# Tuning a nanobody against the S1 domain of exoribonuclease 2

The target is the S1 motif domain of exoribonuclease 2, an RNA-degrading enzyme, from Xenorhabdus bovienii. The binder is a 126-residue nanobody, aimed at a site built from strands, short helices and loops.

Target sequence: DKTFSAEIVDITRGGLRIRLVDNGAIAFVPGSFLHAVRDELQCSQETGSVLIKGEAVHRLNDIINVRIEEVRMETRNIVARPV

Starting nanobody: QVQLQESGGGLVQAGGSLRLSCAASGNVKNIITEGWYRQAPGKERELVASIDYDGSTHYADSVKGRFTISRDNAKNTVYLQMNSLKPEDTAVYYCAAWAYEFGDSPEENTYEYEYWGQGTQVTVSS

The predicted pose of the binder on its target:
Amino acid sequence: DKTFSAEIVDITRGGLRIRLVDNGAIAFVPGSFLHAVRDELQCSQETGSVLIKGEAVHRLNDIINVRIEEVRMETRNIVARPV
Amino acid sequence: QVQLQESGGGLVQAGGSLRLSCAASGNVKNIITEGWYRQAPGKERELVASIDYDGSTHYADSVKGRFTISRDNAKNTVYLQMNSLKPEDTAVYYCAAWAYEFGDSPEENTYEYEYWGQGTQVTVSS
Repeated sequence: DKTFSAEIVDITRGGLRIRLVDNGAIAFVPGSFLHAVRDELQCSQETGSVLIKGEAVHRLNDIINVRIEEVRMETRNIVARPV
Repeated sequence: QVQLQESGGGLVQAGGSLRLSCAASGNVKNIITEGWYRQAPGKERELVASIDYDGSTHYADSVKGRFTISRDNAKNTVYLQMNSLKPEDTAVYYCAAWAYEFGDSPEENTYEYEYWGQGTQVTVSS
């Protein structure tokens, strides 16, 4: 399972939009892959931050490492998981 | 989409036990996190226990040592074993799951959604 570097390009209530550095592909990271206790996770589009228990752990434009979880080729949708 | 169905609630004497079940159907392979929440009259809904895709579990302090969450992947069912029940455990218990859903077209984005069951009443008498 290959690891990709990715830039956070959008933060939404449901998770992150990321762009893979090597090829420019867009993927989604579900919020539950960022933190298992969903009540403790806040993804704030307004501040460009991901908070866990009130502490910022990611911001827009951060580089993170991910693995591909699933690809839907018909729609070119990619789901990724942080490593 | 995911549908959740709770069962196993009821009336029990303090010190007793119950086991709640939450059967998931629909697009269950995309579920990442599942859990049990509860809401007593006049109170906010609170986390009781959760279990994630890799089997890690989390518990509220008020239930640690008394409640156990587990999952049977073959049945797509999550359980909450509740032992040593107290009157303060009286609440409606809800099953919840978070799952990603692919968009239906190239223009529709993938997203994570939360899904909830209808709730099951647990009443613990003294």

Numbering runs sequentially along each chain, with no antibody scheme. On the target, F28, P30 and V79 offer nonpolar surface, surrounded by charged and polar residues such as R17, S32, R38, E70 and N77.

Nothing here is measured: both the structures and the effects on binding come from a prediction model. Each variant is built on the baseline, the best design so far, and compared with it. Replacements are always in the binder.

## K29N/Y100T/E112L

Binder K29, in CDR1, has no stable contact. In CDR3, Y100 lies against target P30 and V79 and hydrogen-bonds to E70. Binder E112 rests on the target's F28 and P30, hydrogen-bonds to G31 and S32, and forms a salt bridge with R38.

For this variant, the predicted affinity declines sharply, and the model finds no reliable placement for the nanobody. Leucine cannot supply glutamate's polar bonds and threonine lacks tyrosine's reach, so either could be responsible.

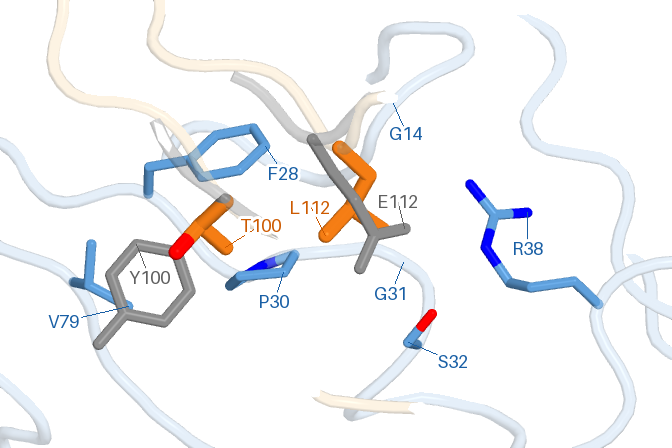
E112L and Y100T laid onto the baseline pose near target P30, S32, R38 and V79, with old side chains gray, new ones orange and target residues blue. These views use one predicted model apiece and draw its polar contacts as dashes; the text goes by what most predictions agree on, which may be fewer bonds.

## E108Y/N109Y/E112Y

Three CDR3 residues become tyrosine. E108 grazes target N77, N109 leans on target R17, and E112 pairs with target R38.

With these replacements, the binder is predicted to bind far more loosely, with no trustworthy pose. The lost charge pair and the bulk of the added rings are both plausible causes.

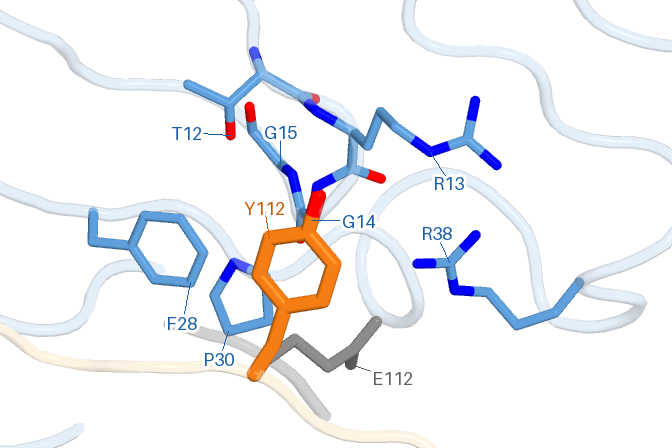
E112Y laid onto the baseline pose near target G14, F28, P30 and R38.

## K29R/T33Y/D52W/E112Y

Binder K29 has no regular partner, T33 in CDR1 brushes target S32 and A36, and D52 in CDR2 rests on target A36. E112 bonds to target S32 and R38.

Introduce these four and what you get is a large predicted decline in binding. The complex is again unresolved. Losing E112 is the common thread so far, though large rings beside target A36 could also crowd the interface.

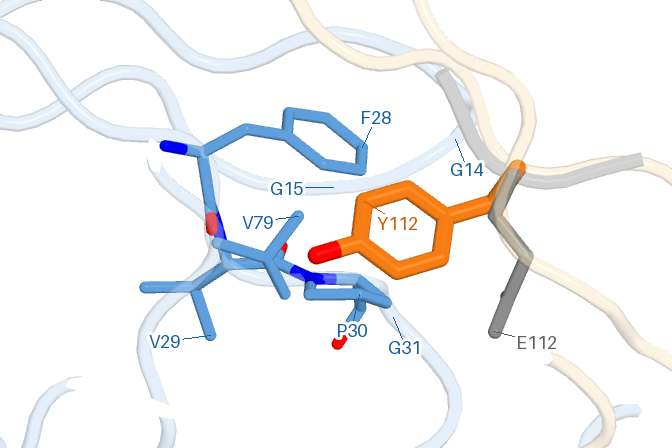
E112Y laid onto the baseline pose near target F28, P30 and G31.

## Y53W/W98T/T110V/Y111S

In CDR2, Y53 contacts target F33 and hydrogen-bonds to R81. In CDR3, W98 lies against target R38, while T110 and Y111 both touch target F28 and hydrogen-bond, respectively, to R17 and the backbone of G14.

The model's verdict: probably a much worse binder. W53 now meets target G31 and L41, V110 keeps F28, and T98 and S111 find no lasting partners. The binder also loses contacts with target A36 and D39. Shrinking two aromatic residues likely leaves too little surface to hold the original fit.

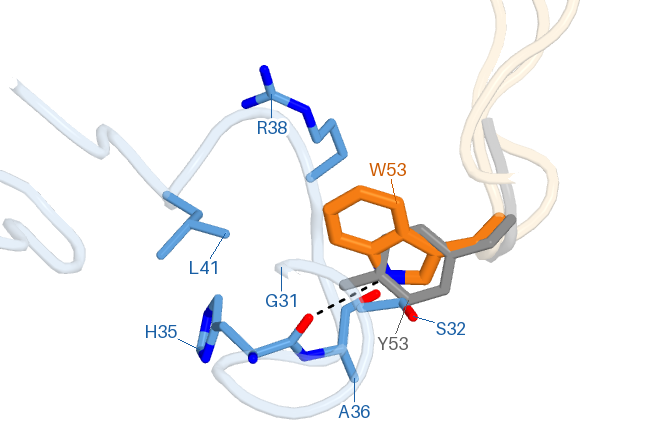
Y53W near target G31 and L41, with the old binder laid onto the new pose.

## T33I/W98Y/P106E/T110P

Binder T33 only skims target S32 and A36, and P106 in CDR3 skims target T75. W98 contacts target R38, and T110 contacts target R17 and F28.

The computed affinity falls steeply for this variant. P110 spreads over target F28, N77 and V79, Y98 touches S32 and R38, and E106 meets T75. However, I33 makes no stable contact, and neighboring binder I32 leaves target P30 and S32. A disturbed CDR1 may outweigh the added packing.

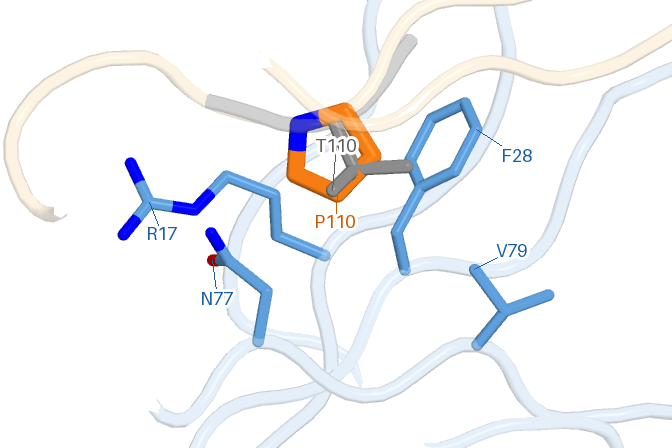
T110P with target R17, F28, N77 and V79.

## T33F/S105Q/P106W/T110D

Binder T33 sits lightly by target S32 and A36, and S105 and P106 lightly by target T75. T110 touches target F28 and bonds to R17 through its backbone.

Once these replacements are in, the binder is expected to bind much more loosely. F33 of the binder reaches target A36 and R38, and D110 hydrogen-bonds to target N77, but Q105 and W106 engage nothing consistently. Binder D52 also leaves target A36. A charge beside the target's F28 ring may be costly, although the contacts identify no single cause.

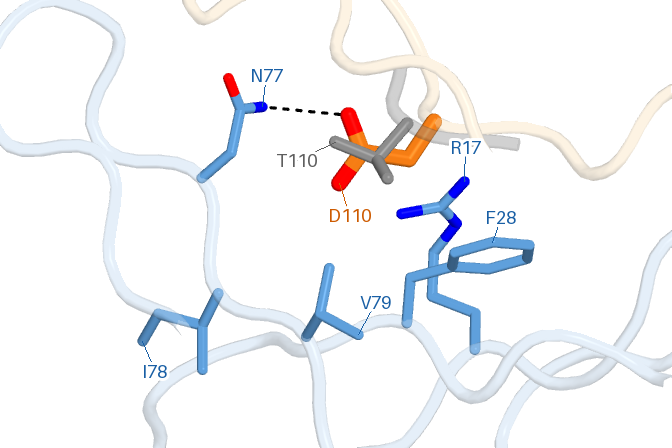
T110D with target R17, F28, N77 and V79.

## I32V/F102W/P106L/Y111L

Binder I32 sits against target P30, S32 and F33, and F102 in CDR3 against target E70, R72, N77 and V79. P106 grazes target T75, and Y111 contacts target G14 and F28.

Make these changes and predicted binding drops a long way. W102 adds target V71 and I78, and L106 rests on T75. The shorter V32 loses target P30, though, and L111 hardly reaches F28. Thinner coverage of this nonpolar patch may be the cost.

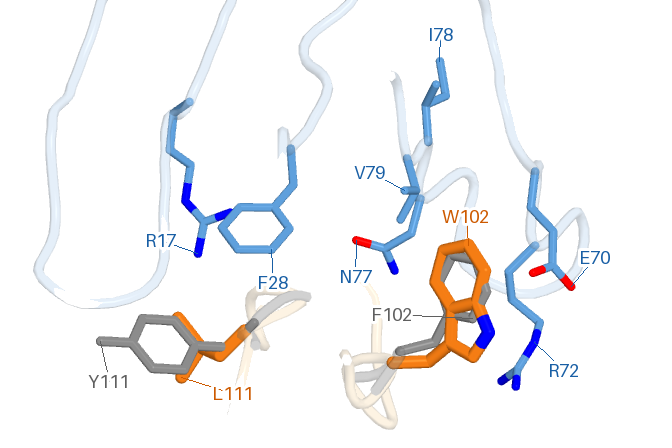
F102W and Y111L with target F28, E70, R72, N77 and V79.

## S56I/T110P/Y111Q

S56, in CDR2, has no consistent target contact. T110 and Y111 share target F28 and hydrogen-bond to R17 and G14, respectively.

The prediction here: probably a better binder, and this variant becomes the baseline. P110 covers target F28, N77 and V79, Q111 retains F28, and I56 stays unengaged. Binder T33, L47 and P106 settle onto target A36, V37 and T75, while the hydrogen bonds to R17, G14 and R81 go.

Proline's compact, nonpolar ring plausibly suits this surface and stiffens the loop. It also appeared in a much weaker prediction alongside T33I, so it is no guarantee.

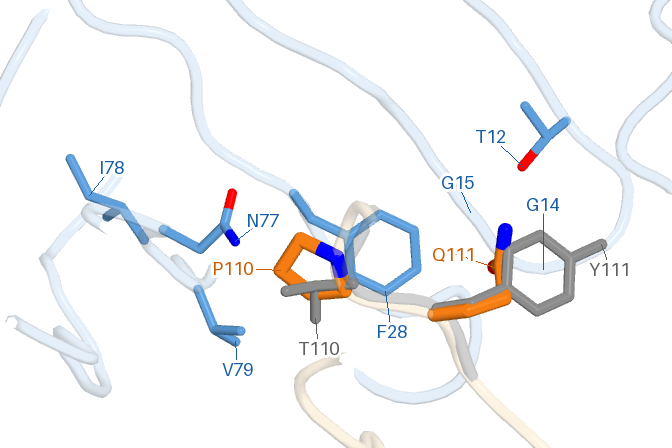
T110P and Y111Q with target G14, F28, N77 and V79.

## N30G/T33I/P110V/Q111Y

N30, in CDR1, brushes target E70. Binder T33 now contacts target S32 and hydrogen-bonds to the backbone of A36. P110 and Q111 both rest on target F28.

For this variant, the modelled affinity declines greatly. The pose shifts, V110 moves to target P30, and G30, I33 and Y111 lack stable contacts. Binder I32 again leaves target P30, suggesting that isoleucine at 33 unsettles its neighbor, though losing the proline may matter too.

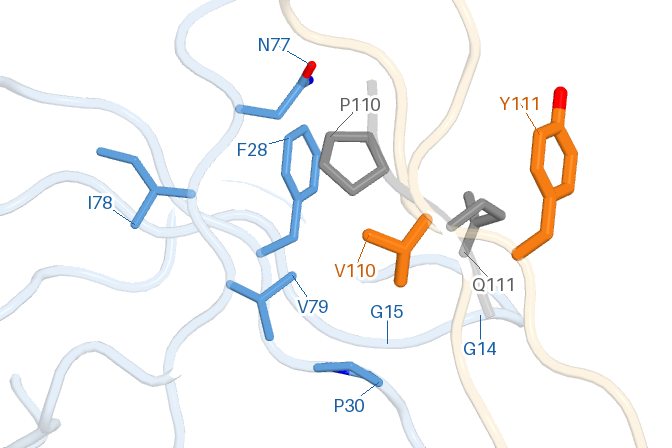
P110V and Q111Y with target F28, P30, N77 and V79.

## T33I/N109M/Q111Y

Binder T33 touches target S32 and A36, N109 grazes target R17 and N77, and Q111 lies on target F28.

With this set adopted, the binder is predicted to hold the target far more loosely. M109 reaches target R17, I26 and F28, but Y111 only skims F28 and I33 is disengaged. Binder I32 loses target P30 and S32 even with P110 in place, which strengthens the suspicion of T33I.

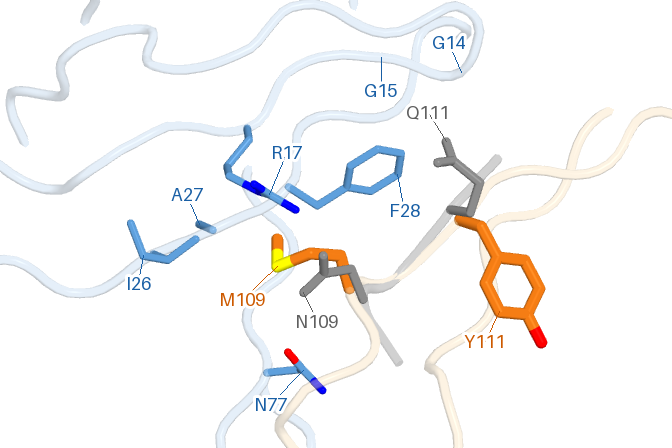
N109M and Q111Y with target G14, R17, I26 and F28.

## Y100N/F102W/S105N/E108S

Binder Y100 and F102 both contact target E70 and V79. S105 sits lightly by target T75 and N77, and the backbone of E108 hydrogen-bonds to N77.

Introduce these and the result is a steep fall in predicted binding, with no dependable pose. Asparagine at 100 is probably too short and polar to span target P30, V79 and E70, and the larger ring at 102 may not help.

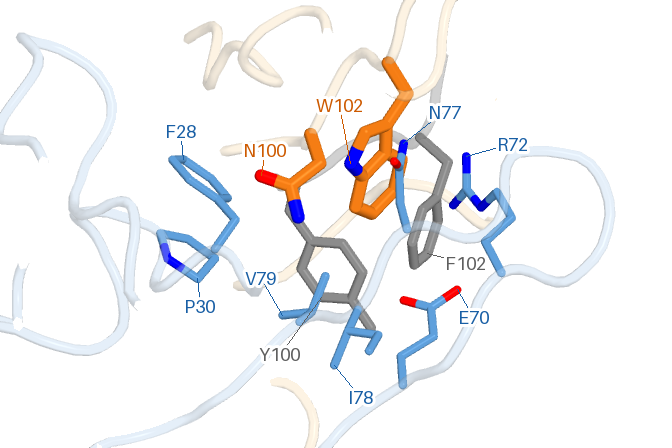
F102W and Y100N with target P30, E70, R72 and V79.

## T33I/S105N/P110V/Q111Y

Binder T33 bonds to target A36, and S105 brushes target T75 and N77. P110 covers target F28, N77 and V79, with Q111 also on F28.

On the computed evidence, this is probably a far worse binder. The model cannot place it with confidence. The result fits the earlier trouble with T33I and P110V without separating them.

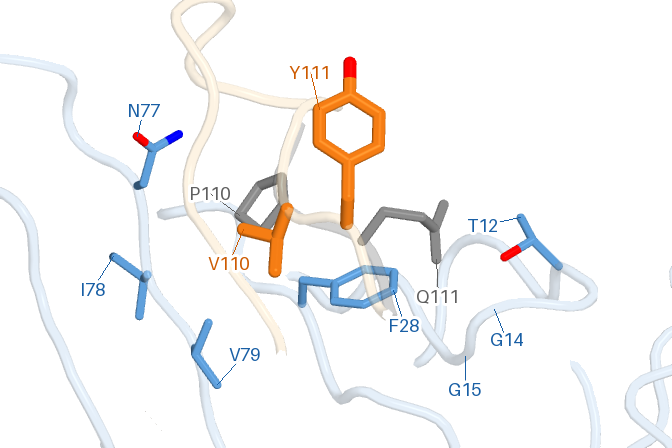
P110V and Q111Y with target G14, F28, N77 and V79.

## I32E/W98M/Y100F

Binder I32 and Y100 both touch target P30, with Y100 also hydrogen-bonding to target E70. W98 lies against target R38.

The predicted affinity of this variant drops sharply, and its pose is uncertain. Glutamate brings charge to a largely nonpolar spot, methionine removes the ring beside the arginine, and phenylalanine lacks the hydroxyl for E70. Any of these could hurt.

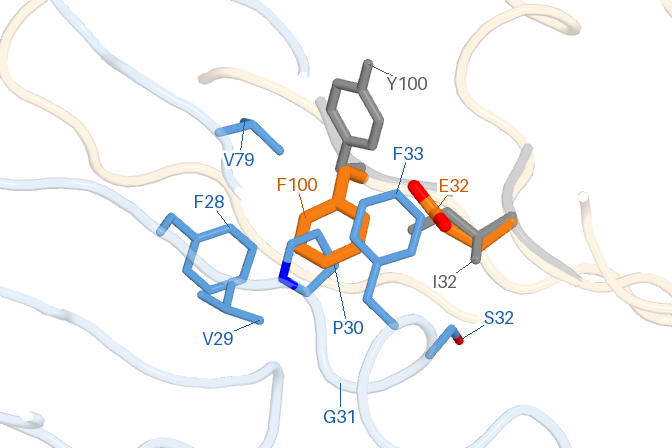
Y100F and I32E laid onto the baseline pose near target P30, S32, F33 and V79.

## T33A/D52T/P106R/E112D

Binder T33 and D52 touch target A36, and P106 touches target T75. E112 bonds to target S32 and R38.

Once these are adopted, the binder is expected to bind much more weakly, and no convincing complex emerges. Aspartate keeps the charge at 112 but is one carbon shorter. Reach may therefore matter as well, although the other replacements cloud that reading.

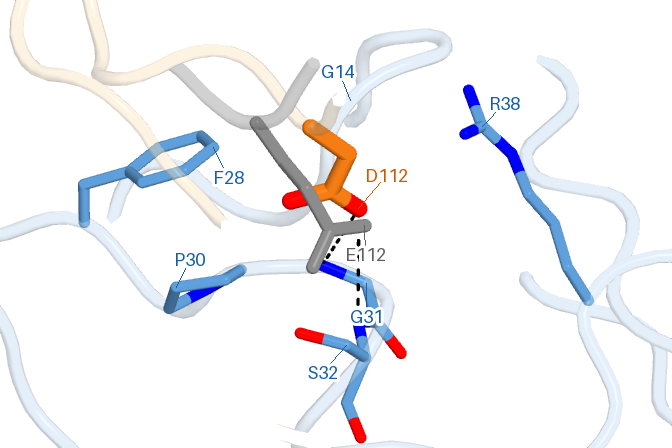
E112D with target P30, G31, S32 and R38.

## D104T/P106L/Q111L

All three lie in CDR3. D104 grazes target T75, P106 rests on it, and Q111 contacts target F28.

Introduce this trio and you get a plain, though less severe, decline in predicted binding. L106 keeps target T75, T104 has no lasting contact, and binder T33 leaves target A36. As before, L111 hardly meets F28, so branched leucine seems a poor shape for this position.

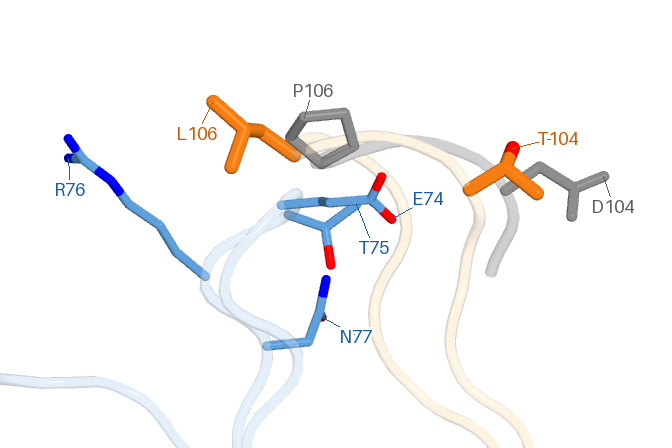
P106L and D104T with target E74, T75, R76 and N77.

## S50T/Y53L/Y100G/F102Y

In CDR2, S50 brushes target V37 and Y53 now only brushes target R81. Y100 and F102 cover the target's P30, E70, R72, N77 and V79 between them.

The forecast: probably a much worse binder, with no reliable pose. Glycine removes the whole side chain at 100 and loosens the backbone, making it the likeliest culprit.

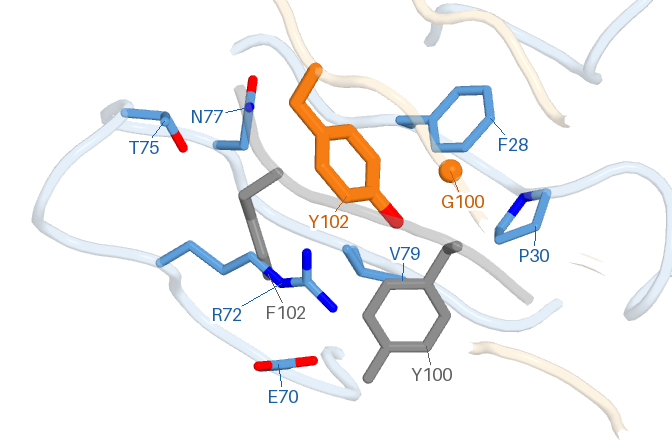
F102Y and Y100G with target P30, E70, R72 and V79.

## N30G/D52N/N109M/Q111Y

Binder N30 skims target E70, and D52 rests on target A36. N109 lightly touches target R17 and N77, and Q111 sits on target F28.

For this variant, the predicted affinity improves, and it becomes the baseline. M109 lies across target R17, I26 and F28, while Y111 contacts F28 and regains its hydrogen bond to the G14 backbone. N52 keeps target A36, though T33 lets go of it. G30 has no stable contact, but neighboring K29 gains a salt bridge to target E70, and S105 bonds through its backbone to target N77.

Flexible methionine likely suits the nonpolar surface of I26, F28 and the arginine's stem. The same N109M/Q111Y pair fared badly with T33I, so either isoleucine spoiled it, N30G/D52N helps, or both.

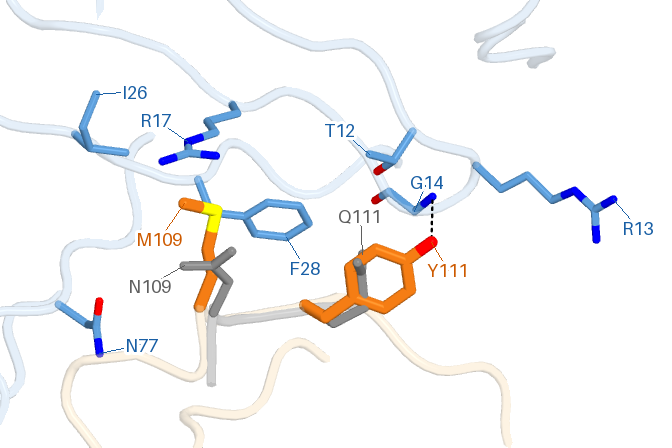
Q111Y and N109M with target G14, R17, I26 and F28.

## K29R/H58N/W98Y

Binder K29 pairs with target E70, H58 in CDR2 touches target V37, and W98 lies against target R38.

With these replacements, the binder is predicted to bind about as before, so the baseline stands. R29, N58 and Y98 each keep the same partner, while binder Y100 loses some packing against target E70. Preserving the positive charge at 29 and the ring at 98 probably explains the tolerance.

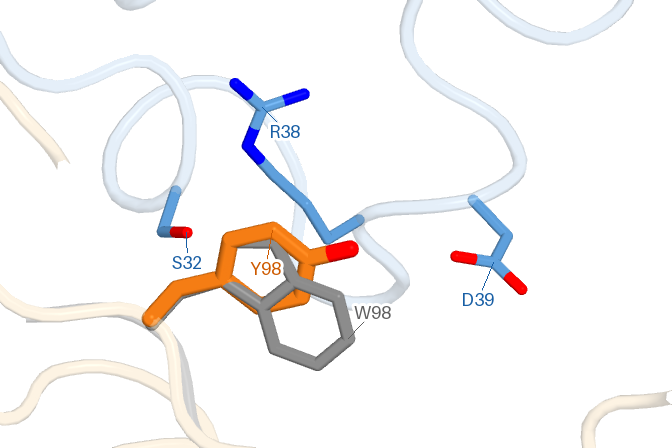
W98Y with target S32, R38 and D39.

## The best design

The overall best carries N30G/D52N/S56I/N109M/T110P, with position 111 back at its original tyrosine. It is predicted to bind better than the start, with a confidently modelled interface.

Final nanobody: QVQLQESGGGLVQAGGSLRLSCAASGNVKGIITEGWYRQAPGKERELVASINYDGITHYADSVKGRFTISRDNAKNTVYLQMNSLKPEDTAVYYCAAWAYEFGDSPEEMPYEYEYWGQGTQVTVSS

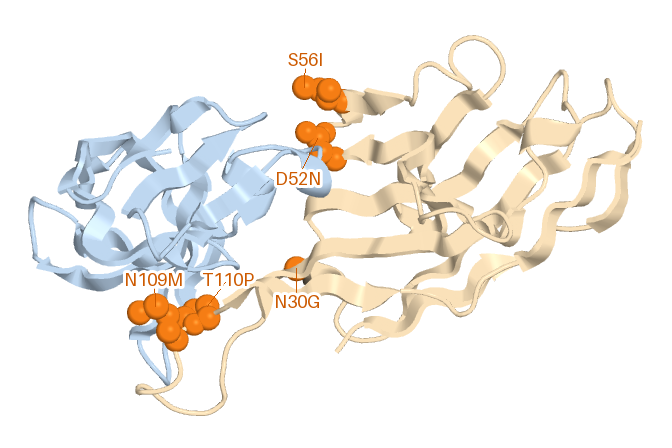
The final complex, with the target pale blue, the binder pale orange and side chains that differ from the start as orange spheres.

## What this target wants

The predictions favor a CDR3 that covers the target's nonpolar patch around F28, P30 and V79. That means tyrosine at binder position 100, which also bonds to target E70, phenylalanine at 102, and methionine, proline and tyrosine at 109 to 111. From CDR1, I32 adds cover over target P30 and F33.

Around that patch, they favor glutamate at 112 for target S32 and R38, an aromatic ring at 98 against R38, and a positive side chain at 29 for E70. Binder N52, Y53 and H58 support the edge at target A36, F33 and V37, and framework Y37 bonds to target D39.

They disfavor replacing E112 or Y100, each of which always came with an unresolved pose, as well as isoleucine at 33 and leucine at 111. Because every variant combines several replacements, these preferences are inferences, and extra contacts at one position often fail to rescue the whole design.